Editing a nanobody against a bacterial adhesin

The target was an adhesin from Pseudomonadota, possibly a single domain of it: MAGDVEKGTTGEAGSVTGGRPTPKQSEIDVGNDLPEGAIPQPSFKDGESVPYGTPGSVRPDYCVGNICSIEVKNYNIETNSSGLIDNVSKQAIQRAENLPDGMVQDIVIDTRGQSVTQVQRDIIKEVIIAKSGGIIKSNNIRFR

The starting nanobody, numbered sequentially along its chain, was: EVQLVESGGGLVQAGGSLRLSCVASGILKSMKMMAWYRQPPGNERDWVATILRRRKIYADSVKGRFTVSRDNAKNTLYLQMNSLEPEDTATYYCWDLKNYIWGQGTLVTVSS

Backbone model:
Amino acid sequence: MAGDVEKGTTGEAGSVTGGRPTPKQSEIDVGNDLPEGAIPQPSFKDGESVPYGTPGSVRPDYCVGNICSIEVKNYNIETNSSGLIDNVSKQAIQRAENLPDGMVQDIVIDTRGQSVTQVQRDIIKEVIIAKSGGIIKSNNIRFR
Amino acid sequence: EVQLVESGGGLVQAGGSLRLSCVASGILKSMKMMAWYRQPPGNERDWVATILRRRKIYADSVKGRFTVSRDNAKNTLYLQMNSLEPEDTATYYCWDLKNYIWGQGTLVTVSS
Repeated sequence: MAGDVEKGTTGEAGSVTGGRPTPKQSEIDVGNDLPEGAIPQPSFKDGESVPYGTPGSVRPDYCVGNICSIEVKNYNIETNSSGLIDNVSKQAIQRAENLPDGMVQDIVIDTRGQSVTQVQRDIIKEVIIAKSGGIIKSNNIRFR
Repeated sequence: EVQLVESGGGLVQAGGSLRLSCVASGILKSMKMMAWYRQPPGNERDWVATILRRRKIYADSVKGRFTVSRDNAKNTLYLQMNSLEPEDTATYYCWDLKNYIWGQGTLVTVSS
């Protein structure tokens, strides 16, 4: 269940502050929507699963089968879309060095409580694809 | 200091072929995660192809015509460009994805 994100106008205690989830709530909501068998925060280095805390390892938010790294981002698109693009692209490159071959990186951008146009979404996707050197594909960038 | 130097550009007729080279120098001589981009005249840089540790990725516009490869002994990245079309005209740059280093570029002109 997407939980309180659909109540995410943040008014359930009688006070409404804008309806935007926190970054932590975005991760929780995405995790709750994942199919059974999702692994939170697995660690990888040089294409192999490694213990938590291994130096130089990467740790995506979730993996489900060969879809790794499911990353949840909660940026203010109007004020910081360039920061979102840079962060997603750089992290994808870092993960590609360390994820097992054949893993797909999946990016969920939580825009609930924001007014984001389809034109903005399309531009963000195209720039992420280009800046990640094609590591992230168009159909693996989703907005919620 | 690490430098990337592209070469092999030039004028070629449509349907022709060129091979571009990108040589890395300095302490970061590993060519593990590299990409080719191109900047058509008056336009932004577009992604072309990427070579990772164990795979190669291509933009749809060049799939089947371009091949990226690497010679680690020579610290050289290659882009083989076949079946060239006028829209492939651009300055081609190599880029080190991990270290965020661009080369100086080499101009490819494809005449109709």

Every structure here was computed, and each effect on binding came from an interface score rather than an experiment.

1. The first mutant combined Thr50→Ile in CDR2 with Lys98→Asp in CDR3, and predicted affinity decreased sharply. Thr50 had hydrogen-bonded to the backbone of target Gly133, which isoleucine's side chain cannot do. Lys98 had formed a salt bridge with target Glu97, where aspartate would set acid against acid. Either edit could have hurt, but no reliable pose emerged to tell us.

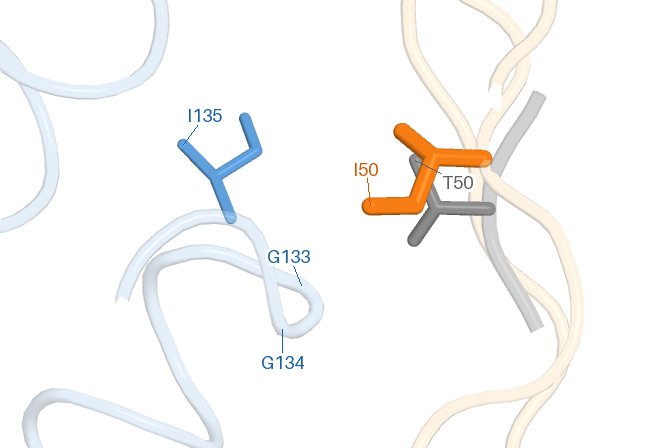
Thr50→Ile is shown near target Gly133, Gly134 and Ile135, with the old side chain gray, the new one orange and target residues blue. Only one of the repeated predictions is pictured each time, with dashes for its possible hydrogen bonds; the text follows the consensus of the predictions, so the two can differ.

2. Arg54→Asn with Leu97→Val was far inferior to the starting design by the score. Arg54 had made a salt bridge to target Asp101, and the nanobody's Leu97 had rested against Ile93 on a target helix. Asparagine gave up the charge and valine shortened the hydrophobic reach. This complex could not be modelled with confidence either, so any new contacts remained unknown.

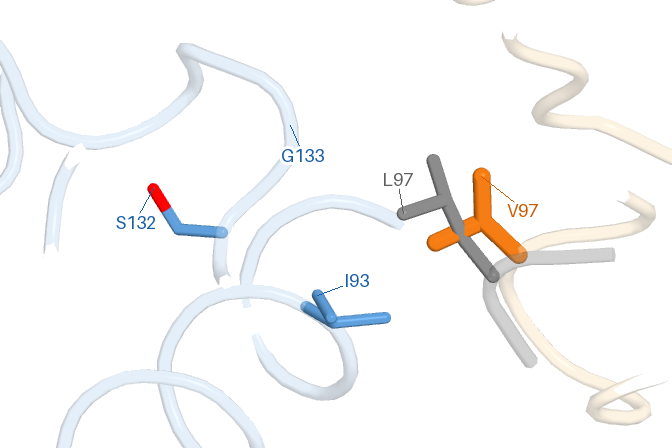
Leu97→Val is shown with target Ile93, Ser132 and Gly133.

3. With Arg53→Pro and Arg54→Ser in CDR2, predicted affinity increased. Both arginines had paired with target Asp101, and Arg53 had also hydrogen-bonded to the backbone of target Glu97 and Leu99. Proline made no lasting contact, while serine offered Asp101 a hydrogen bond. The contacts did not explain the gain, but this pair became part of the best design so far.

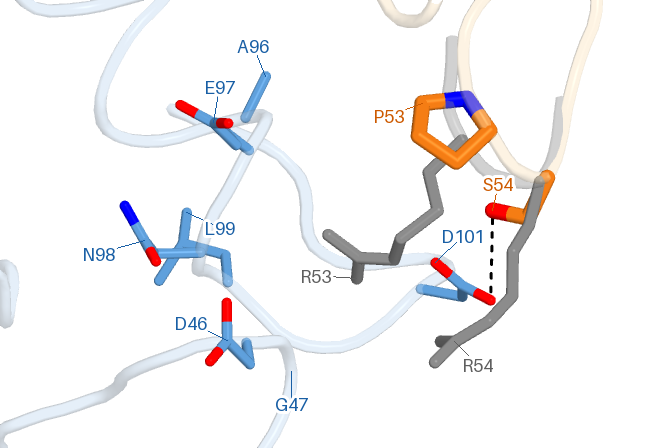
Arg53→Pro and Arg54→Ser are shown near target Glu97, Leu99 and Asp101.

4. Leu52→Tyr with Pro53→Lys proved superior by the score, and both edits were kept. Leucine had touched target Ile135; the larger tyrosine reached Ala96 as well. Where proline had been idle, Lys53 lay against target Glu97, formed a salt bridge with Asp101, and hydrogen-bonded to the backbone of Ala96, Glu97 and Leu99. Exposed carbonyls at a helix end generally suit a positive hydrogen-bond donor. Together, these gains apparently outweighed the loss of Ser54's bond to target Asp101.

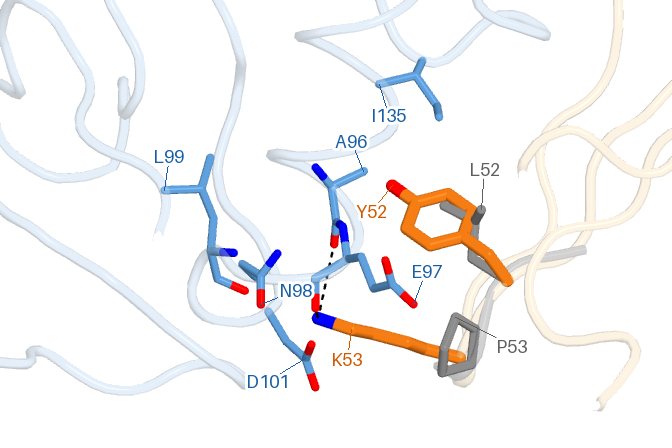
Leu52→Tyr and Pro53→Lys are shown with target Ala96, Glu97, Leu99, Asp101 and Ile135.

5. Predicted affinity decreased with Tyr52→Ile, Ser54→Arg and Ile57→Leu, all in CDR2. Ile52 held on to target Ile135 but lost Ala96, and Leu57 kept Ile135 but lost Gly134. Arg54, like the serine it replaced, found no stable partner. Meanwhile the unedited Lys53 lost its salt bridge and its backbone bonds to target Ala96 and Leu99, suggesting that its grip depended on its neighbors.

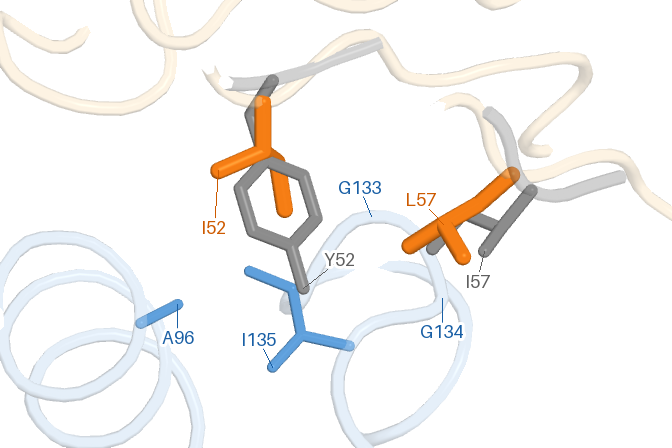
Tyr52→Ile and Ile57→Leu are shown with target Ala96, Gly134 and Ile135.

6. Two conservative CDR3 edits, Leu97→Ile and Tyr100→Phe, brought a large decrease in predicted affinity. Isoleucine still met target Ile93, but phenylalanine did not maintain tyrosine's contact with target Lys90. The missing hydroxyl may have mattered, or isoleucine, branching closer to the backbone, may have fitted less well. This mutant could not separate the two.

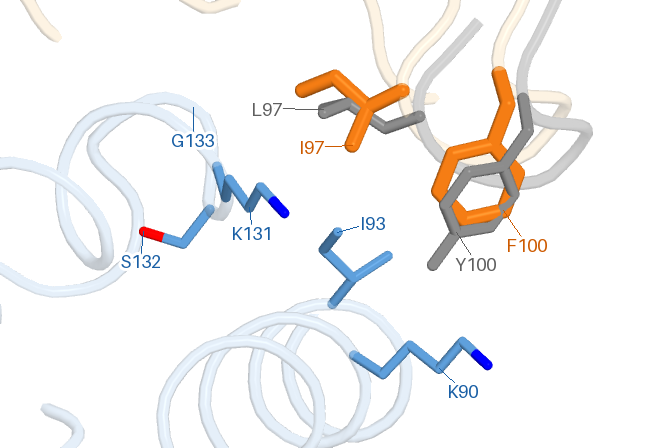
Leu97→Ile and Tyr100→Phe are shown near target Lys90 and Ile93.

7. Thr50→Arg, Leu97→Phe and Tyr100→Phe together were far inferior by the score. The original residues had engaged target Gly133, Ile93 and Lys90, respectively, and the mutant yielded no trustworthy pose. Arginine and phenylalanine are bulkier than threonine and leucine, so crowding at positions 50 and 97 was a plausible cause.

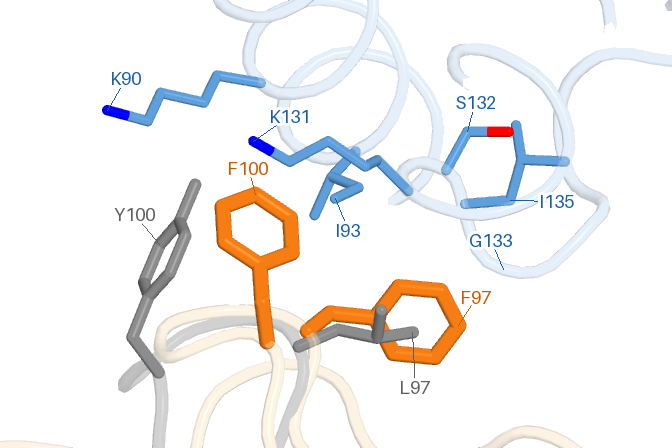
Leu97→Phe and Tyr100→Phe are shown near target Lys90, Ile93 and Gly133.

8. For Tyr52→Trp, Lys53→Tyr and Lys98→Ile, predicted affinity fell steeply. Tryptophan preserved the packing against target Ala96 and Ile135, even adding a backbone hydrogen bond to Ala96. However, Tyr53 merely leaned on target Asp101, without lysine's salt bridge or backbone bonds. Ile98 only grazed target Glu97, the former salt-bridge partner of Lys98. The damage therefore seemed likelier to lie at positions 53 and 98.

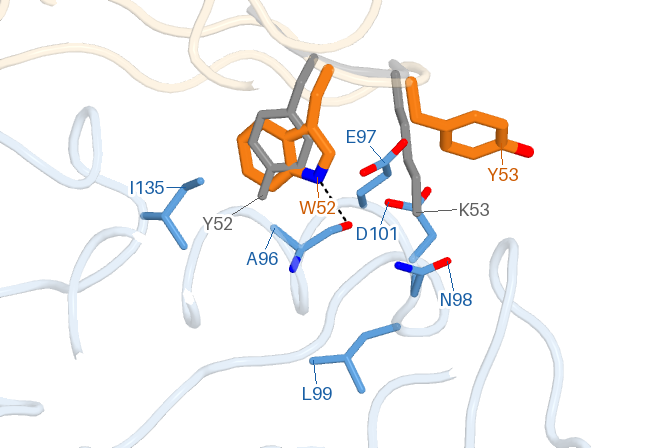
Tyr52→Trp and Lys53→Tyr are shown with target Ala96, Glu97, Leu99, Asp101 and Ile135.

9. Ile57→Leu, Lys98→Leu and Tyr100→Lys increased predicted affinity, and this mutant became the best design so far. Leu57 covered target Gly134 and Ile135, as isoleucine had. Leu98 gave up the salt bridge to target Glu97 but stayed against it, perhaps using the glutamate's nonpolar stem. Lys100 replaced tyrosine's packing with a like charge near target Lys90, normally a liability. Ser54 regained its hydrogen bond to target Asp101, while Lys53 lost its salt bridge there. These exchanges offered no clear reason for the gain, and no single edit could be credited.

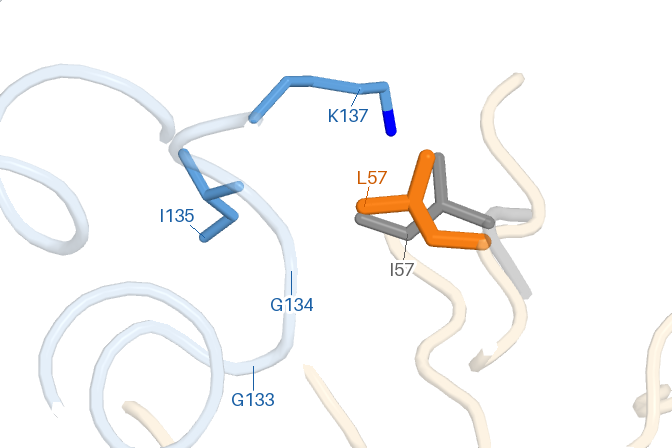
Ile57→Leu is shown with target Gly134, Ile135 and Lys137.

10. The score found Leu97→Ile with Leu98→Val inferior to the best design so far. Ile97 remained against target Ile93, whereas Val98 scarcely reached target Glu97. Isoleucine at 98 had made similarly poor contact, suggesting that side chains branched at the beta carbon were the wrong shape for leucine's job.

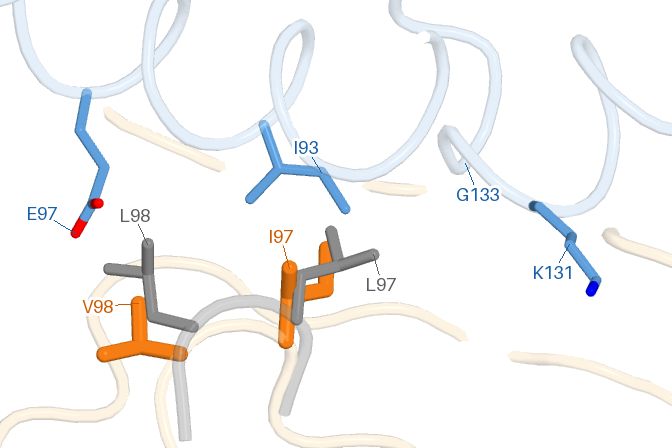
Leu97→Ile and Leu98→Val are shown with target Ile93 and Glu97.

11. A large drop in predicted affinity followed Lys53→Leu with Leu97→Ile. Leu53 touched target Asp101 but, lacking an amino group, lost all of lysine's backbone bonds, along with its packing against target Glu97. Ile97 still contacted target Ile93, although the nanobody's Met33 no longer did. A new bond from its Arg55 to the backbone of target Met103 apparently could not compensate.

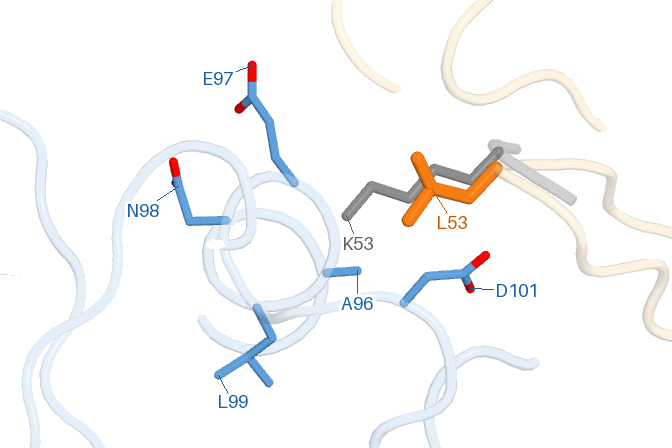
Lys53→Leu is shown with target Ala96, Glu97, Leu99 and Asp101.

12. Tyr52→Ile paired with Leu98→Ser was inferior by the score. Isoleucine again kept target Ile135 and lost Ala96, although the nanobody's Met33 picked up that contact. Ser98 traded leucine's packing against target Glu97 for a hydrogen bond. Both new side chains were smaller, so reduced coverage of the target helix may have been the cost.

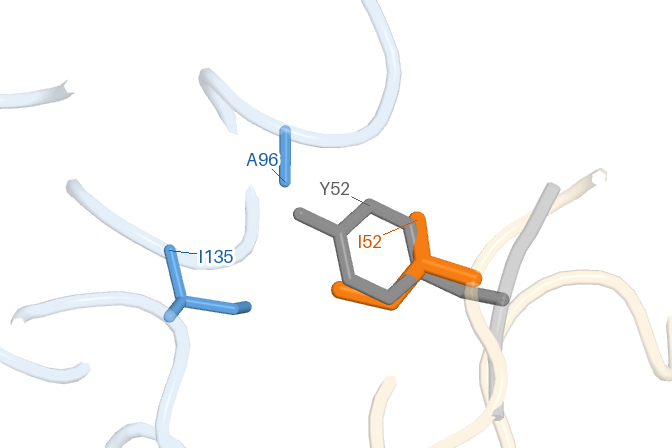
Tyr52→Ile is shown with target Ala96 and Ile135.

13. Predicted affinity decreased greatly with Ser54→Asp and Leu57→Met. Serine's hydrogen bond to target Asp101 vanished, as one might expect with two carboxylates. Methionine kept target Ile135 but not Gly134. Lys53 recovered its salt bridge to Asp101, yet lost both packing and a backbone bond at target Glu97, so that salt bridge was evidently no guarantee of a better score.

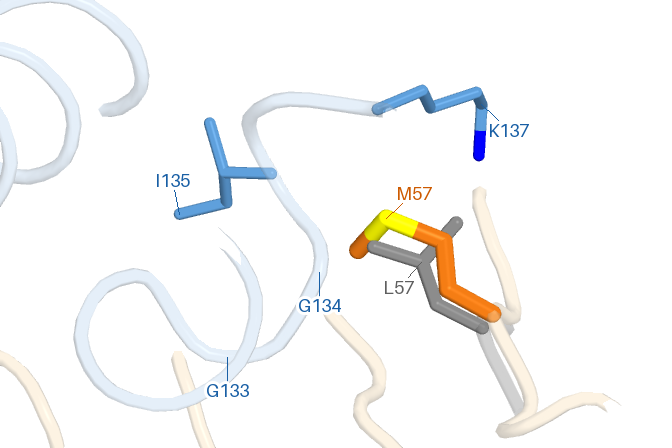
Leu57→Met is shown with target Gly134, Ile135 and Lys137.

14. Leu57→Met with Leu97→Lys scored as far inferior, and no dependable pose was obtained. The leucines had covered target Gly134 and Ile135 on one side and Ile93 on the other. A charged lysine against hydrophobic Ile93 was an obvious suspect, although methionine could have contributed.

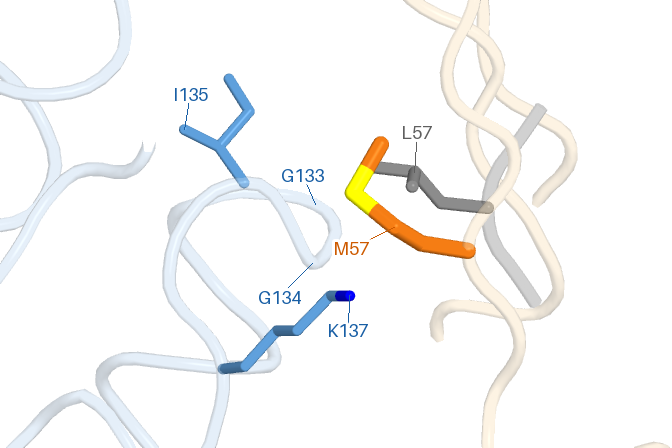
Leu57→Met is shown near target Gly133, Gly134 and Ile135.

15. Thr50→Arg with Tyr52→Phe sharply decreased predicted affinity, leaving the pose uncertain. Phenylalanine retained the ring that had spanned target Ala96 and Ile135, while arginine replaced the small residue bonded to target Gly133. Because every mutant lacking Thr50 had lost a reliable pose, suspicion fell mainly on the arginine.

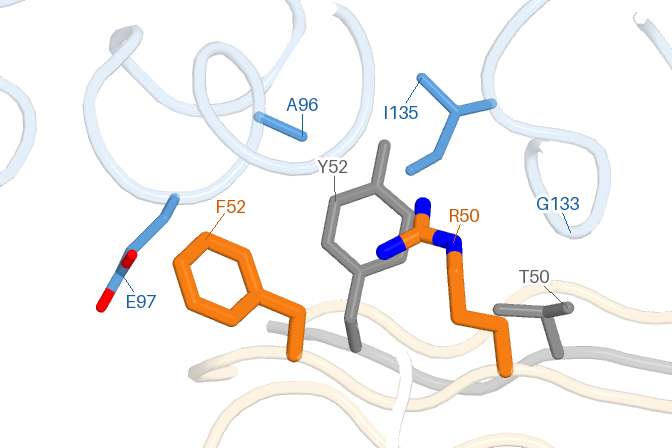
Thr50→Arg and Tyr52→Phe are shown near target Ala96, Gly133 and Ile135.

The best design overall was mutant 9, far superior to the start by the score and with a confidently predicted interface. It carried Leu52→Tyr, Arg53→Lys, Arg54→Ser, Ile57→Leu, Lys98→Leu and Tyr100→Lys.

Its sequence was: EVQLVESGGGLVQAGGSLRLSCVASGILKSMKMMAWYRQPPGNERDWVATIYKSRKLYADSVKGRFTVSRDNAKNTLYLQMNSLEPEDTATYYCWDLLNKIWGQGTLVTVSS

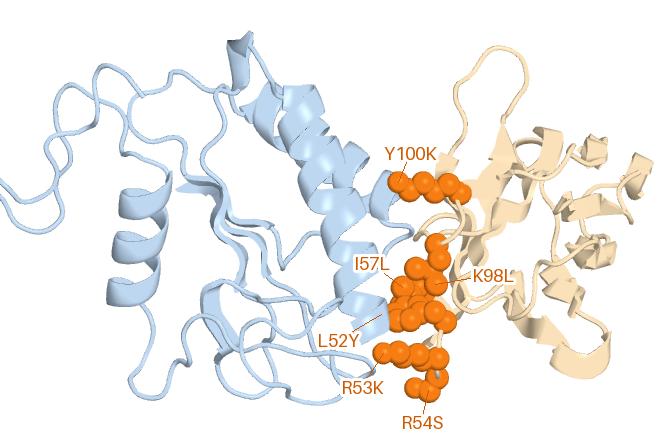
The final complex is shown with the target pale blue, the nanobody pale orange and the side chains that differ from the start as orange spheres.

So what did this target want? With the caution that no edit was tested alone, the predictions favored hydrogen bonds to exposed backbone, surrounded by well-fitted packing. The nanobody's framework residues Tyr37 and Trp47, never edited, bonded to target Ala130 and Gly133. Small, polar Thr50 also bonded to Gly133, and leucine or isoleucine at 57 covered target Gly134 and Ile135.

Along the target helix bearing Ile93 and Glu97, the predictions favored leucines at nanobody positions 97 and 98, supported by Met33 and a salt bridge from Lys32 to Glu97. At the helix end, they favored an aromatic tyrosine at 52 spanning target Ala96 and Ile135, a lysine at 53 reaching the backbone, and a small, neutral serine at 54 for target Asp101. Lys100 was tolerated, but its like charge near target Lys90, as with Arg55 near target Lys137, was no demonstrated asset.

The predictions argued against replacing the nanobody's Thr50 or Leu97, exchanging Lys53 for leucine or tyrosine, and using methionine at 57. They also disfavored short or beta-branched residues at 98, and acidic side chains facing target Glu97 or Asp101.